Biochemist: The target is a bacterial type II toxin-antitoxin system RelE/ParE family toxin: MVQVHISRPAEADLEHIFAVSLERWGEDGRARYLALVKAAFHAIASDPKGPTTRDRSALLAGTRSLHLRHVPGDHRVRDPVHVIFYRAGRASVEIVRVLHERMDPGDHLPRPSSRRRARRR

The starting nanobody is: QLQLVESGGGLVQAGGSLRLSCTASGSTSRMGWFRQGPGKEREFVASIFISVGLDYYADSVKGRFTISRDNAKNTLYLQMNSLKSEDTAVYYCAAVAASSPTTYFSHWGKGTRVTVSS

In silico complex, binder last:
Amino acid sequence: MVQVHISRPAEADLEHIFAVSLERWGEDGRARYLALVKAAFHAIASDPKGPTTRDRSALLAGTRSLHLRHVPGDHRVRDPVHVIFYRAGRASVEIVRVLHERMDPGDHLPRPSSRRRARRR
Amino acid sequence: QLQLVESGGGLVQAGGSLRLSCTASGSTSRMGWFRQGPGKEREFVASIFISVGLDYYADSVKGRFTISRDNAKNTLYLQMNSLKSEDTAVYYCAAVAASSPTTYFSHWGKGTRVTVSS
Repeated sequence: MVQVHISRPAEADLEHIFAVSLERWGEDGRARYLALVKAAFHAIASDPKGPTTRDRSALLAGTRSLHLRHVPGDHRVRDPVHVIFYRAGRASVEIVRVLHERMDPGDHLPRPSSRRRARRR
Repeated sequence: QLQLVESGGGLVQAGGSLRLSCTASGSTSRMGWFRQGPGKEREFVASIFISVGLDYYADSVKGRFTISRDNAKNTLYLQMNSLKSEDTAVYYCAAVAASSPTTYFSHWGKGTRVTVSS
């Protein structure tokens, strides 16, 4: 099994999503949406290039997406509206962003990386 | 400095249960458990992203181990059920400080030994 890493921006996305879910549908609704997201991350980690995922390299090299509506199983979540954007590496998957389907992902994905030049003081 | 103190290790018979604890001295964004068996490299066991409650498990422990957290005590737990001899290892708590810009585990406890006898 590959490890799942969640970027800081994706973590903030999820915090917002779950706070909204709690406010609108209570703890039960938040719990169902959380379970759906966990199932999605499991699906991505199990088959990062599976048939329900999309190649998003036109937006950012190496990036794929999975819409929560395509996660199999009975999650008791009507009309989930979020899309998971991720990169798959050799030993891990990094969740880059979790965006509402109506958002323009080009406005919210990191710019194409050059090498990290962490040598700045 | 974020510090992690593990406890709860010991000797247990195969099929038995044990609960490990890890108390953190500061705020964390992610915590997890790793283990190192005799003559083996350290391997991932389980982790949880604190703010969102998302947990993950290595395939070898899925269904037998449960990670959980008590936010009031700033304490991470690992409930280990149906223990097998291959679970014998030193178990290390690991964490990402809440202030860290990355999600890589950078803080480690000293470990607690678990021995599963046949």

All structures here, and all verdicts on whether binding rises, falls or holds, are computed rather than measured.

Numbering sequentially along each chain, the first candidate has S to T at position 100, in the binder's CDR3 loop. Would you call it a stronger or weaker binder?

Structural biologist: Weaker, by prediction. Threonine adds a methyl beside the hydroxyl, but neither version settles convincingly on the target, so contacts cannot explain the difference. The starting design remains the baseline.

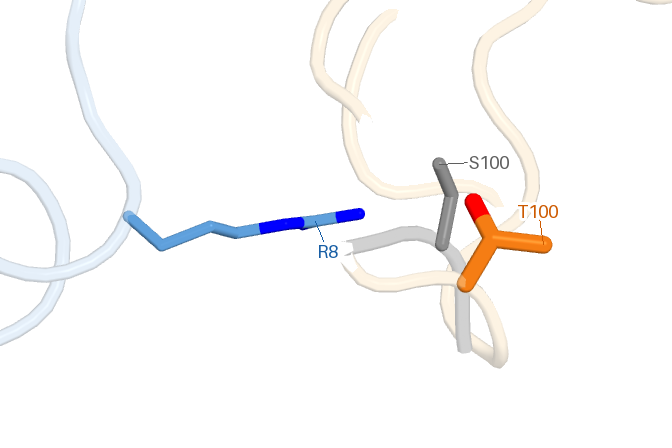
S to T at position 100 with target R8, showing the old side chain in gray, the new in orange and the target in blue. Throughout, dashed lines are the polar contacts of just the one model drawn; a bond that most other predictions lack is treated as absent in the text.

Biochemist: Is R to I at position 30, in CDR1, likely to harm binding?

Structural biologist: Yes, it is predicted to be harmful. A long, positively charged side chain becomes a branched hydrocarbon, though there is no reliable placement to interpret.

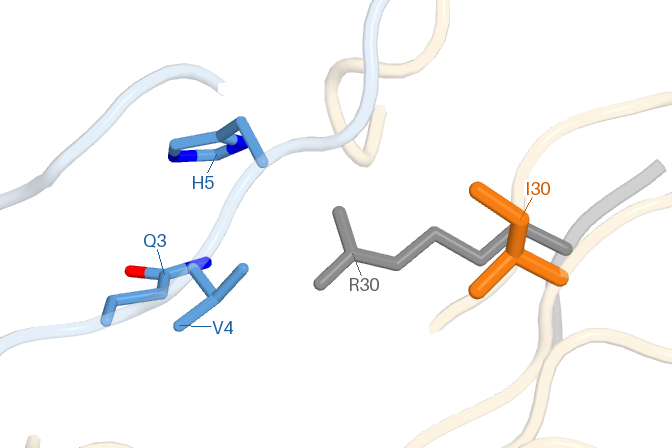
R to I at position 30, with target Q3, V4 and H5.

Biochemist: What are A to S at position 98 and T to E at position 103 likely to do together?

Structural biologist: Diminish predicted binding. CDR3 acquires a negative charge and a more polar residue at 98, but the docking stays uncertain and neither replacement can be singled out.

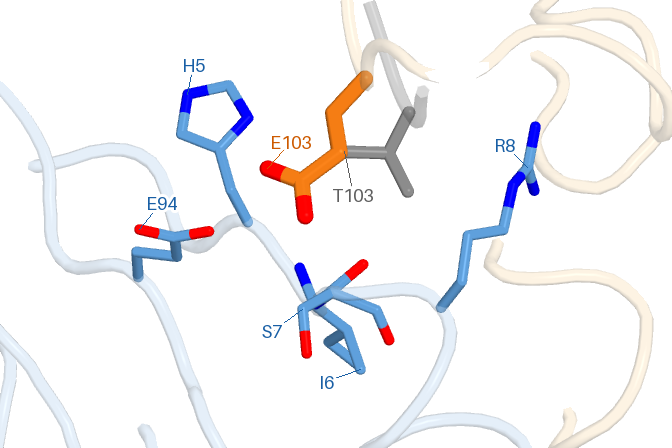
T to E at position 103, with target H5, I6, S7, R8 and E94.

Biochemist: With V to M at position 52, in CDR2, is the binder stronger or weaker?

Structural biologist: It is modelled as weaker. Methionine is longer and more flexible than valine, but what either touches is unresolved.

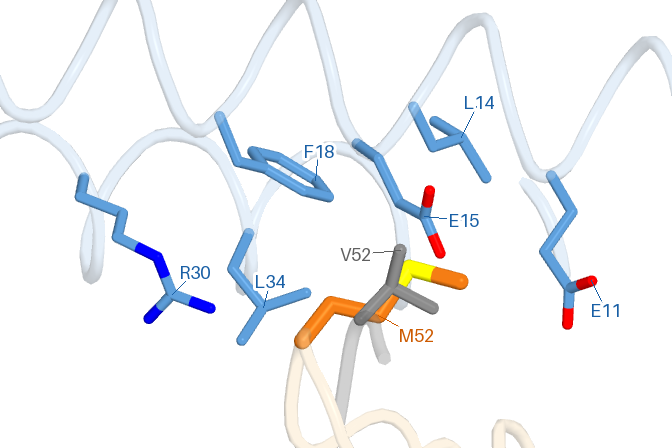
V to M at position 52, with target E11, L14, E15 and F18.

Biochemist: Would L to E at position 54, along with S to K at position 100, hurt?

Structural biologist: Yes, the pair is expected to hurt binding. It puts an acid in CDR2 and a base in CDR3, with no trustworthy complex to show which matters.

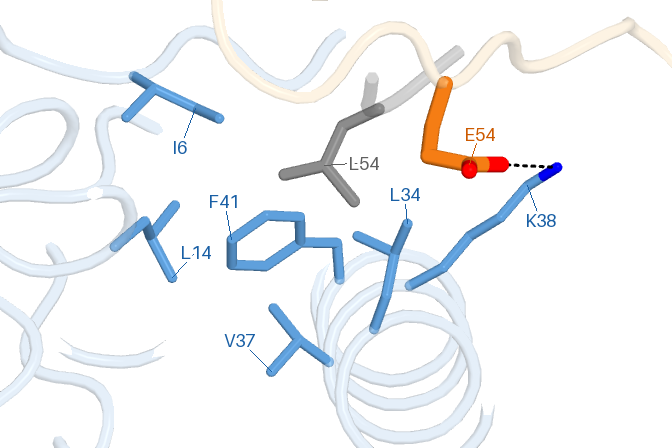
L to E at position 54, with target L34, V37, K38 and F41.

Biochemist: What's F to W at position 49, at the start of CDR2, likely to do?

Structural biologist: Lower the computed binding. The aromatic side chain grows, but the binder still lacks a well-defined position, so the cause is unclear.

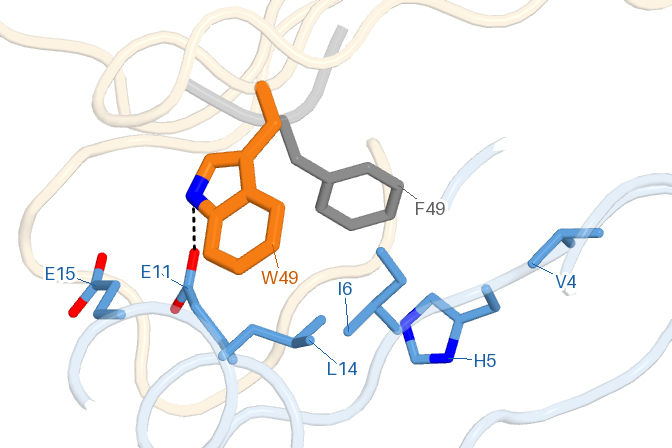
F to W at position 49, with target V4, H5, I6 and E11.

Biochemist: If CDR3 takes Y to R at position 104, is the result stronger or weaker?

Structural biologist: Far stronger, in the prediction, and this becomes the baseline. With tyrosine there is no dependable placement; now the binder settles, with R104 hydrogen bonding to and resting against H5 on a target strand. Arginine's reach and flat, hydrogen-donating tip plausibly suit that histidine ring.

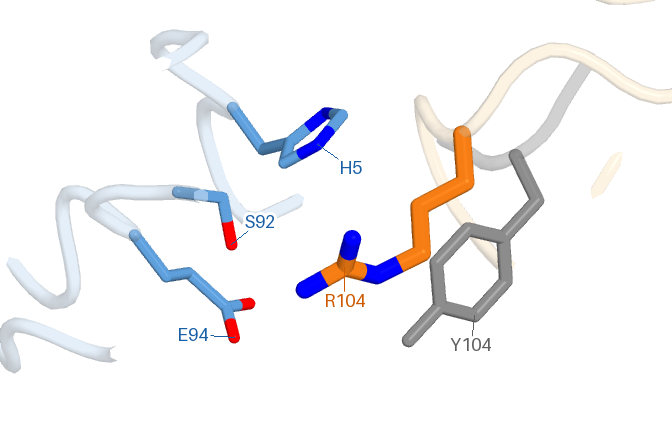
Y to R at position 104, with target H5, S92 and E94.

Biochemist: Is D to E at position 55, in CDR2, likely to be harmful?

Structural biologist: Yes, predicted binding falls sharply. Binder D55 forms a salt bridge with K38 on a target helix, whereas glutamate only grazes that lysine. The charge is the same, so the extra methylene probably misplaces the carboxylate. A new hydrogen bond from the binder's A97 backbone to target R8 does not compensate.

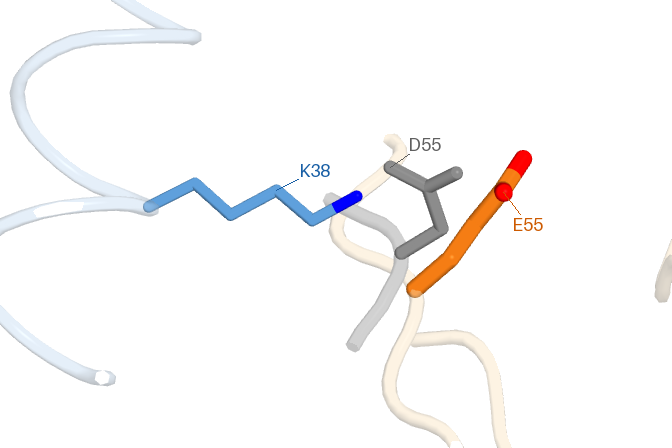
D to E at position 55, with target K38.

Biochemist: What would R to S at position 104 do to binding?

Structural biologist: It is expected to diminish it greatly. Arginine's hydrogen bond and packing with target H5 disappear, and serine, presumably too short, finds no lasting partner. Binder F34 also loses contact with target Q3, although the A97 backbone bond to target R8 appears again. R104 stays.

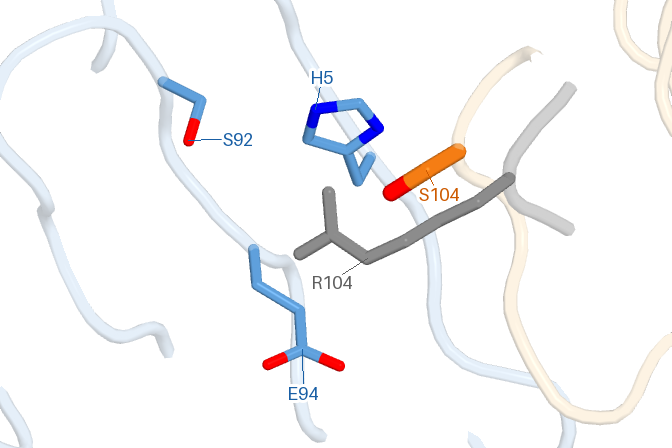
R to S at position 104, with target H5, S92 and E94.

Biochemist: Does V to I at position 52 make a stronger or weaker binder?

Structural biologist: Stronger, as modelled, and the baseline takes it on. Like valine, isoleucine lies against L14, E15 and F18 on a target helix, and its backbone now also hydrogen bonds to the target's R30. The added carbon may fill this largely hydrophobic patch better. Size alone may not suffice, given methionine's result, though that candidate lacks R104.

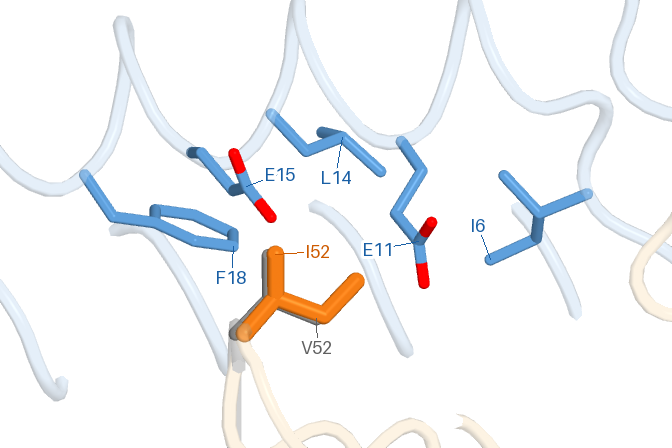
V to I at position 52, with target L14, E15 and F18.

Biochemist: Is binding likely to suffer from T to R at position 102, in CDR3?

Structural biologist: Yes, badly, according to the prediction. Binder T102 hydrogen bonds through its backbone to target R8, which the new arginine hardly meets. Binder T103 gains contact with target S7 but loses its bond to the target's I6 backbone, and binder R104 lets go of H5. A bulky positive charge near R8 may be repelled and shift the loop.

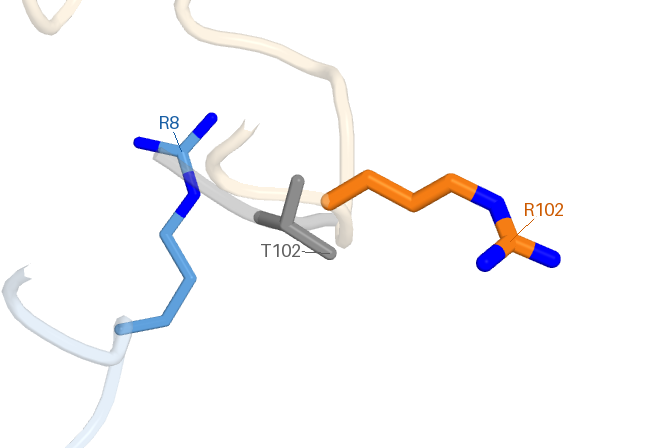
T to R at position 102, with target R8.

Biochemist: What's the likely effect of L to M at position 54?

Structural biologist: Reduced binding is predicted. Leucine nestles against target L34, K38 and F41. Methionine keeps the latter two and trades L34 for F18 and V37, while binder S51 gains a hydrogen bond to target E11. Those contacts don't explain the decline; perhaps the branched, less flexible leucine fits this helical surface better.

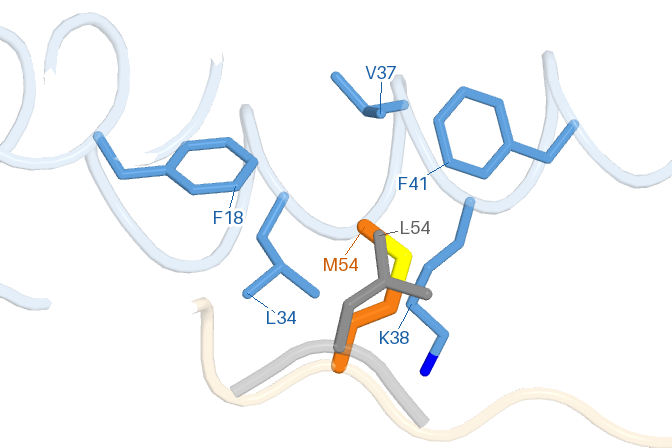
L to M at position 54, with target F18, L34, V37, K38 and F41.

Biochemist: On the present baseline, would R to I at position 30 give a stronger or weaker binder?

Structural biologist: Much weaker, by computation. The binder's R30 hydrogen bonds to the target's V4 backbone and to H5. An isoleucine side chain can do neither, and with it the whole placement becomes uncertain, suggesting that this arginine anchors the binder to the strand.

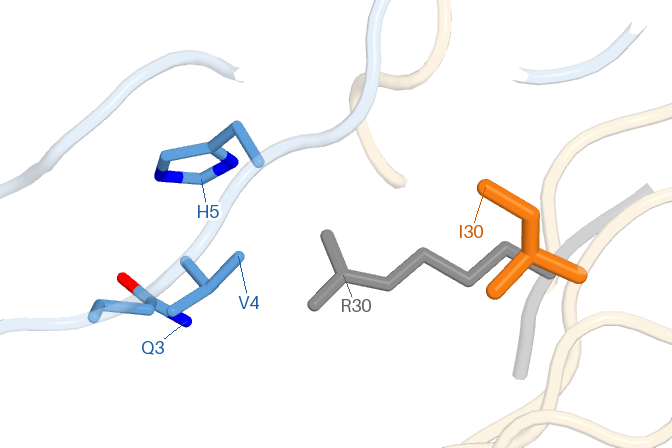
R to I at position 30, with target Q3, V4 and H5.

Biochemist: Are G to A at position 53 and S to G at position 100 likely to do harm together?

Structural biologist: Yes, modelled binding drops. Glycine 53 only brushes target L34, and alanine just skims that and target R30. Position 100 keeps its backbone bond to target R8. Elsewhere, binder S51 gains a bond to target E11, but binder R30 loses its bond to H5, T103 its bond to the I6 backbone, and F34 its contact with Q3. Altered loop flexibility could be responsible, though neither replacement can take the blame alone.

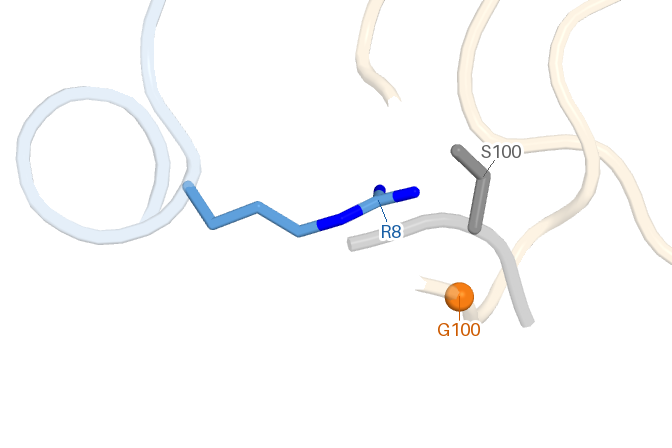
S to G at position 100, with target R8.

Biochemist: What are I to L at position 52 and Y to W at position 56, just past CDR2, likely to do?

Structural biologist: Enhance predicted binding, so both join the baseline. L52 keeps isoleucine's contacts and also reaches target E11. Tyrosine 56 lies against target M1, V4 and F41; tryptophan covers V4, F41 and H42 and hydrogen bonds to the V2 backbone. Binder F49 also gains packing with target H5, and the A97 backbone a bond to target R8. Either replacement, or both, could account for the gain.

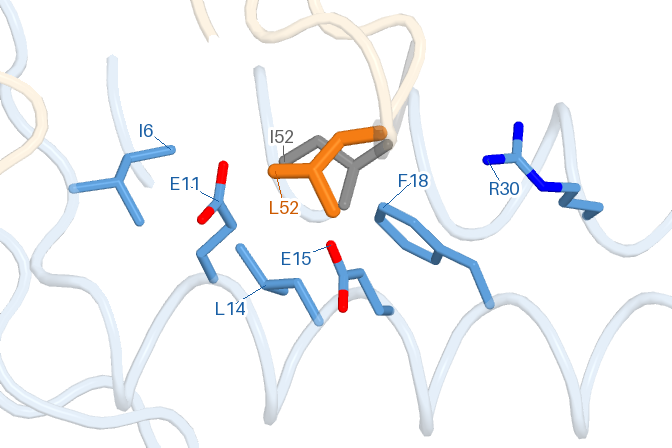
I to L at position 52, with target E11, L14, E15, F18 and R30.

Biochemist: With W to F at position 56, would you call the result stronger or weaker?

Structural biologist: Far weaker, as predicted, so W56 stays. Phenylalanine retains target V4 and F41 but loses H42 and the bond to the V2 backbone. Binder S51 also loses its packing against target E15, and L52 its backbone bond to target R30. Tryptophan's broader ring system and NH donor both seem to matter here.

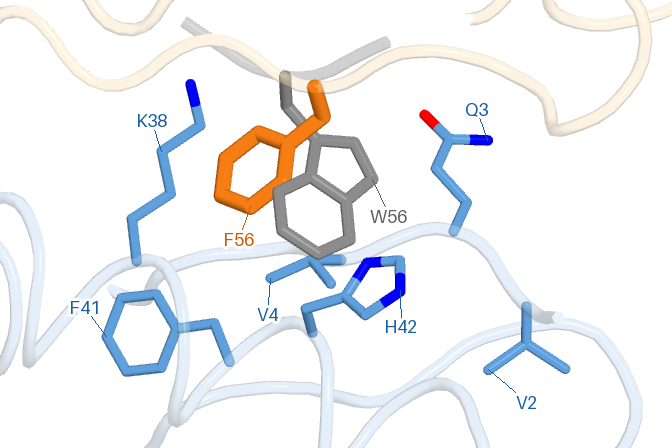
W to F at position 56, with target V2, V4, F41 and H42.

Biochemist: Which design comes out best overall?

Structural biologist: The one combining V to L at position 52, Y to W at position 56 and Y to R at position 104. It has a confidently modelled interface and is predicted to bind far better than the start: QLQLVESGGGLVQAGGSLRLSCTASGSTSRMGWFRQGPGKEREFVASIFISLGLDWYADSVKGRFTISRDNAKNTLYLQMNSLKSEDTAVYYCAAVAASSPTTRFSHWGKGTRVTVSS

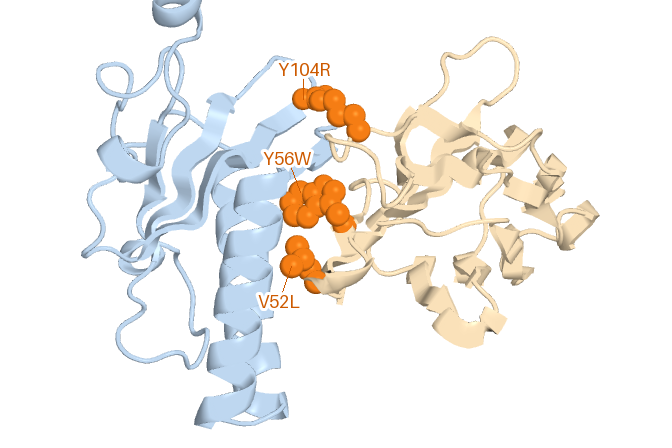
The whole final complex, with the target pale blue, the binder pale orange and side chains that differ from the start as orange spheres.

Biochemist: So what does this target want from a binder?

Structural biologist: Along the target's N-terminal strand, the predictions favor long hydrogen-bond donors: arginines at binder positions 30 and 104, both engaging H5. Binder T103 bonds to that strand's backbone, while binder S29 and the backbones of A97, S100 and T102 hold target R8.

Against the helices, they favor branched hydrophobic side chains: leucine or isoleucine at 52 for target L14 and F18, and leucine at 54 for target L34 and F41. Beside these, they prefer a short acid, aspartate, at 55 for target K38, and tryptophan at 56 to span target V4, F41 and H42 while bonding to the V2 backbone.

They disfavor giving up either anchoring arginine or adding one at 102 near target R8. Even conservative replacements are best avoided where the fit appears precise: methionine at 54, glutamate at 55 and phenylalanine at 56 each keep the general chemistry yet lower predicted binding.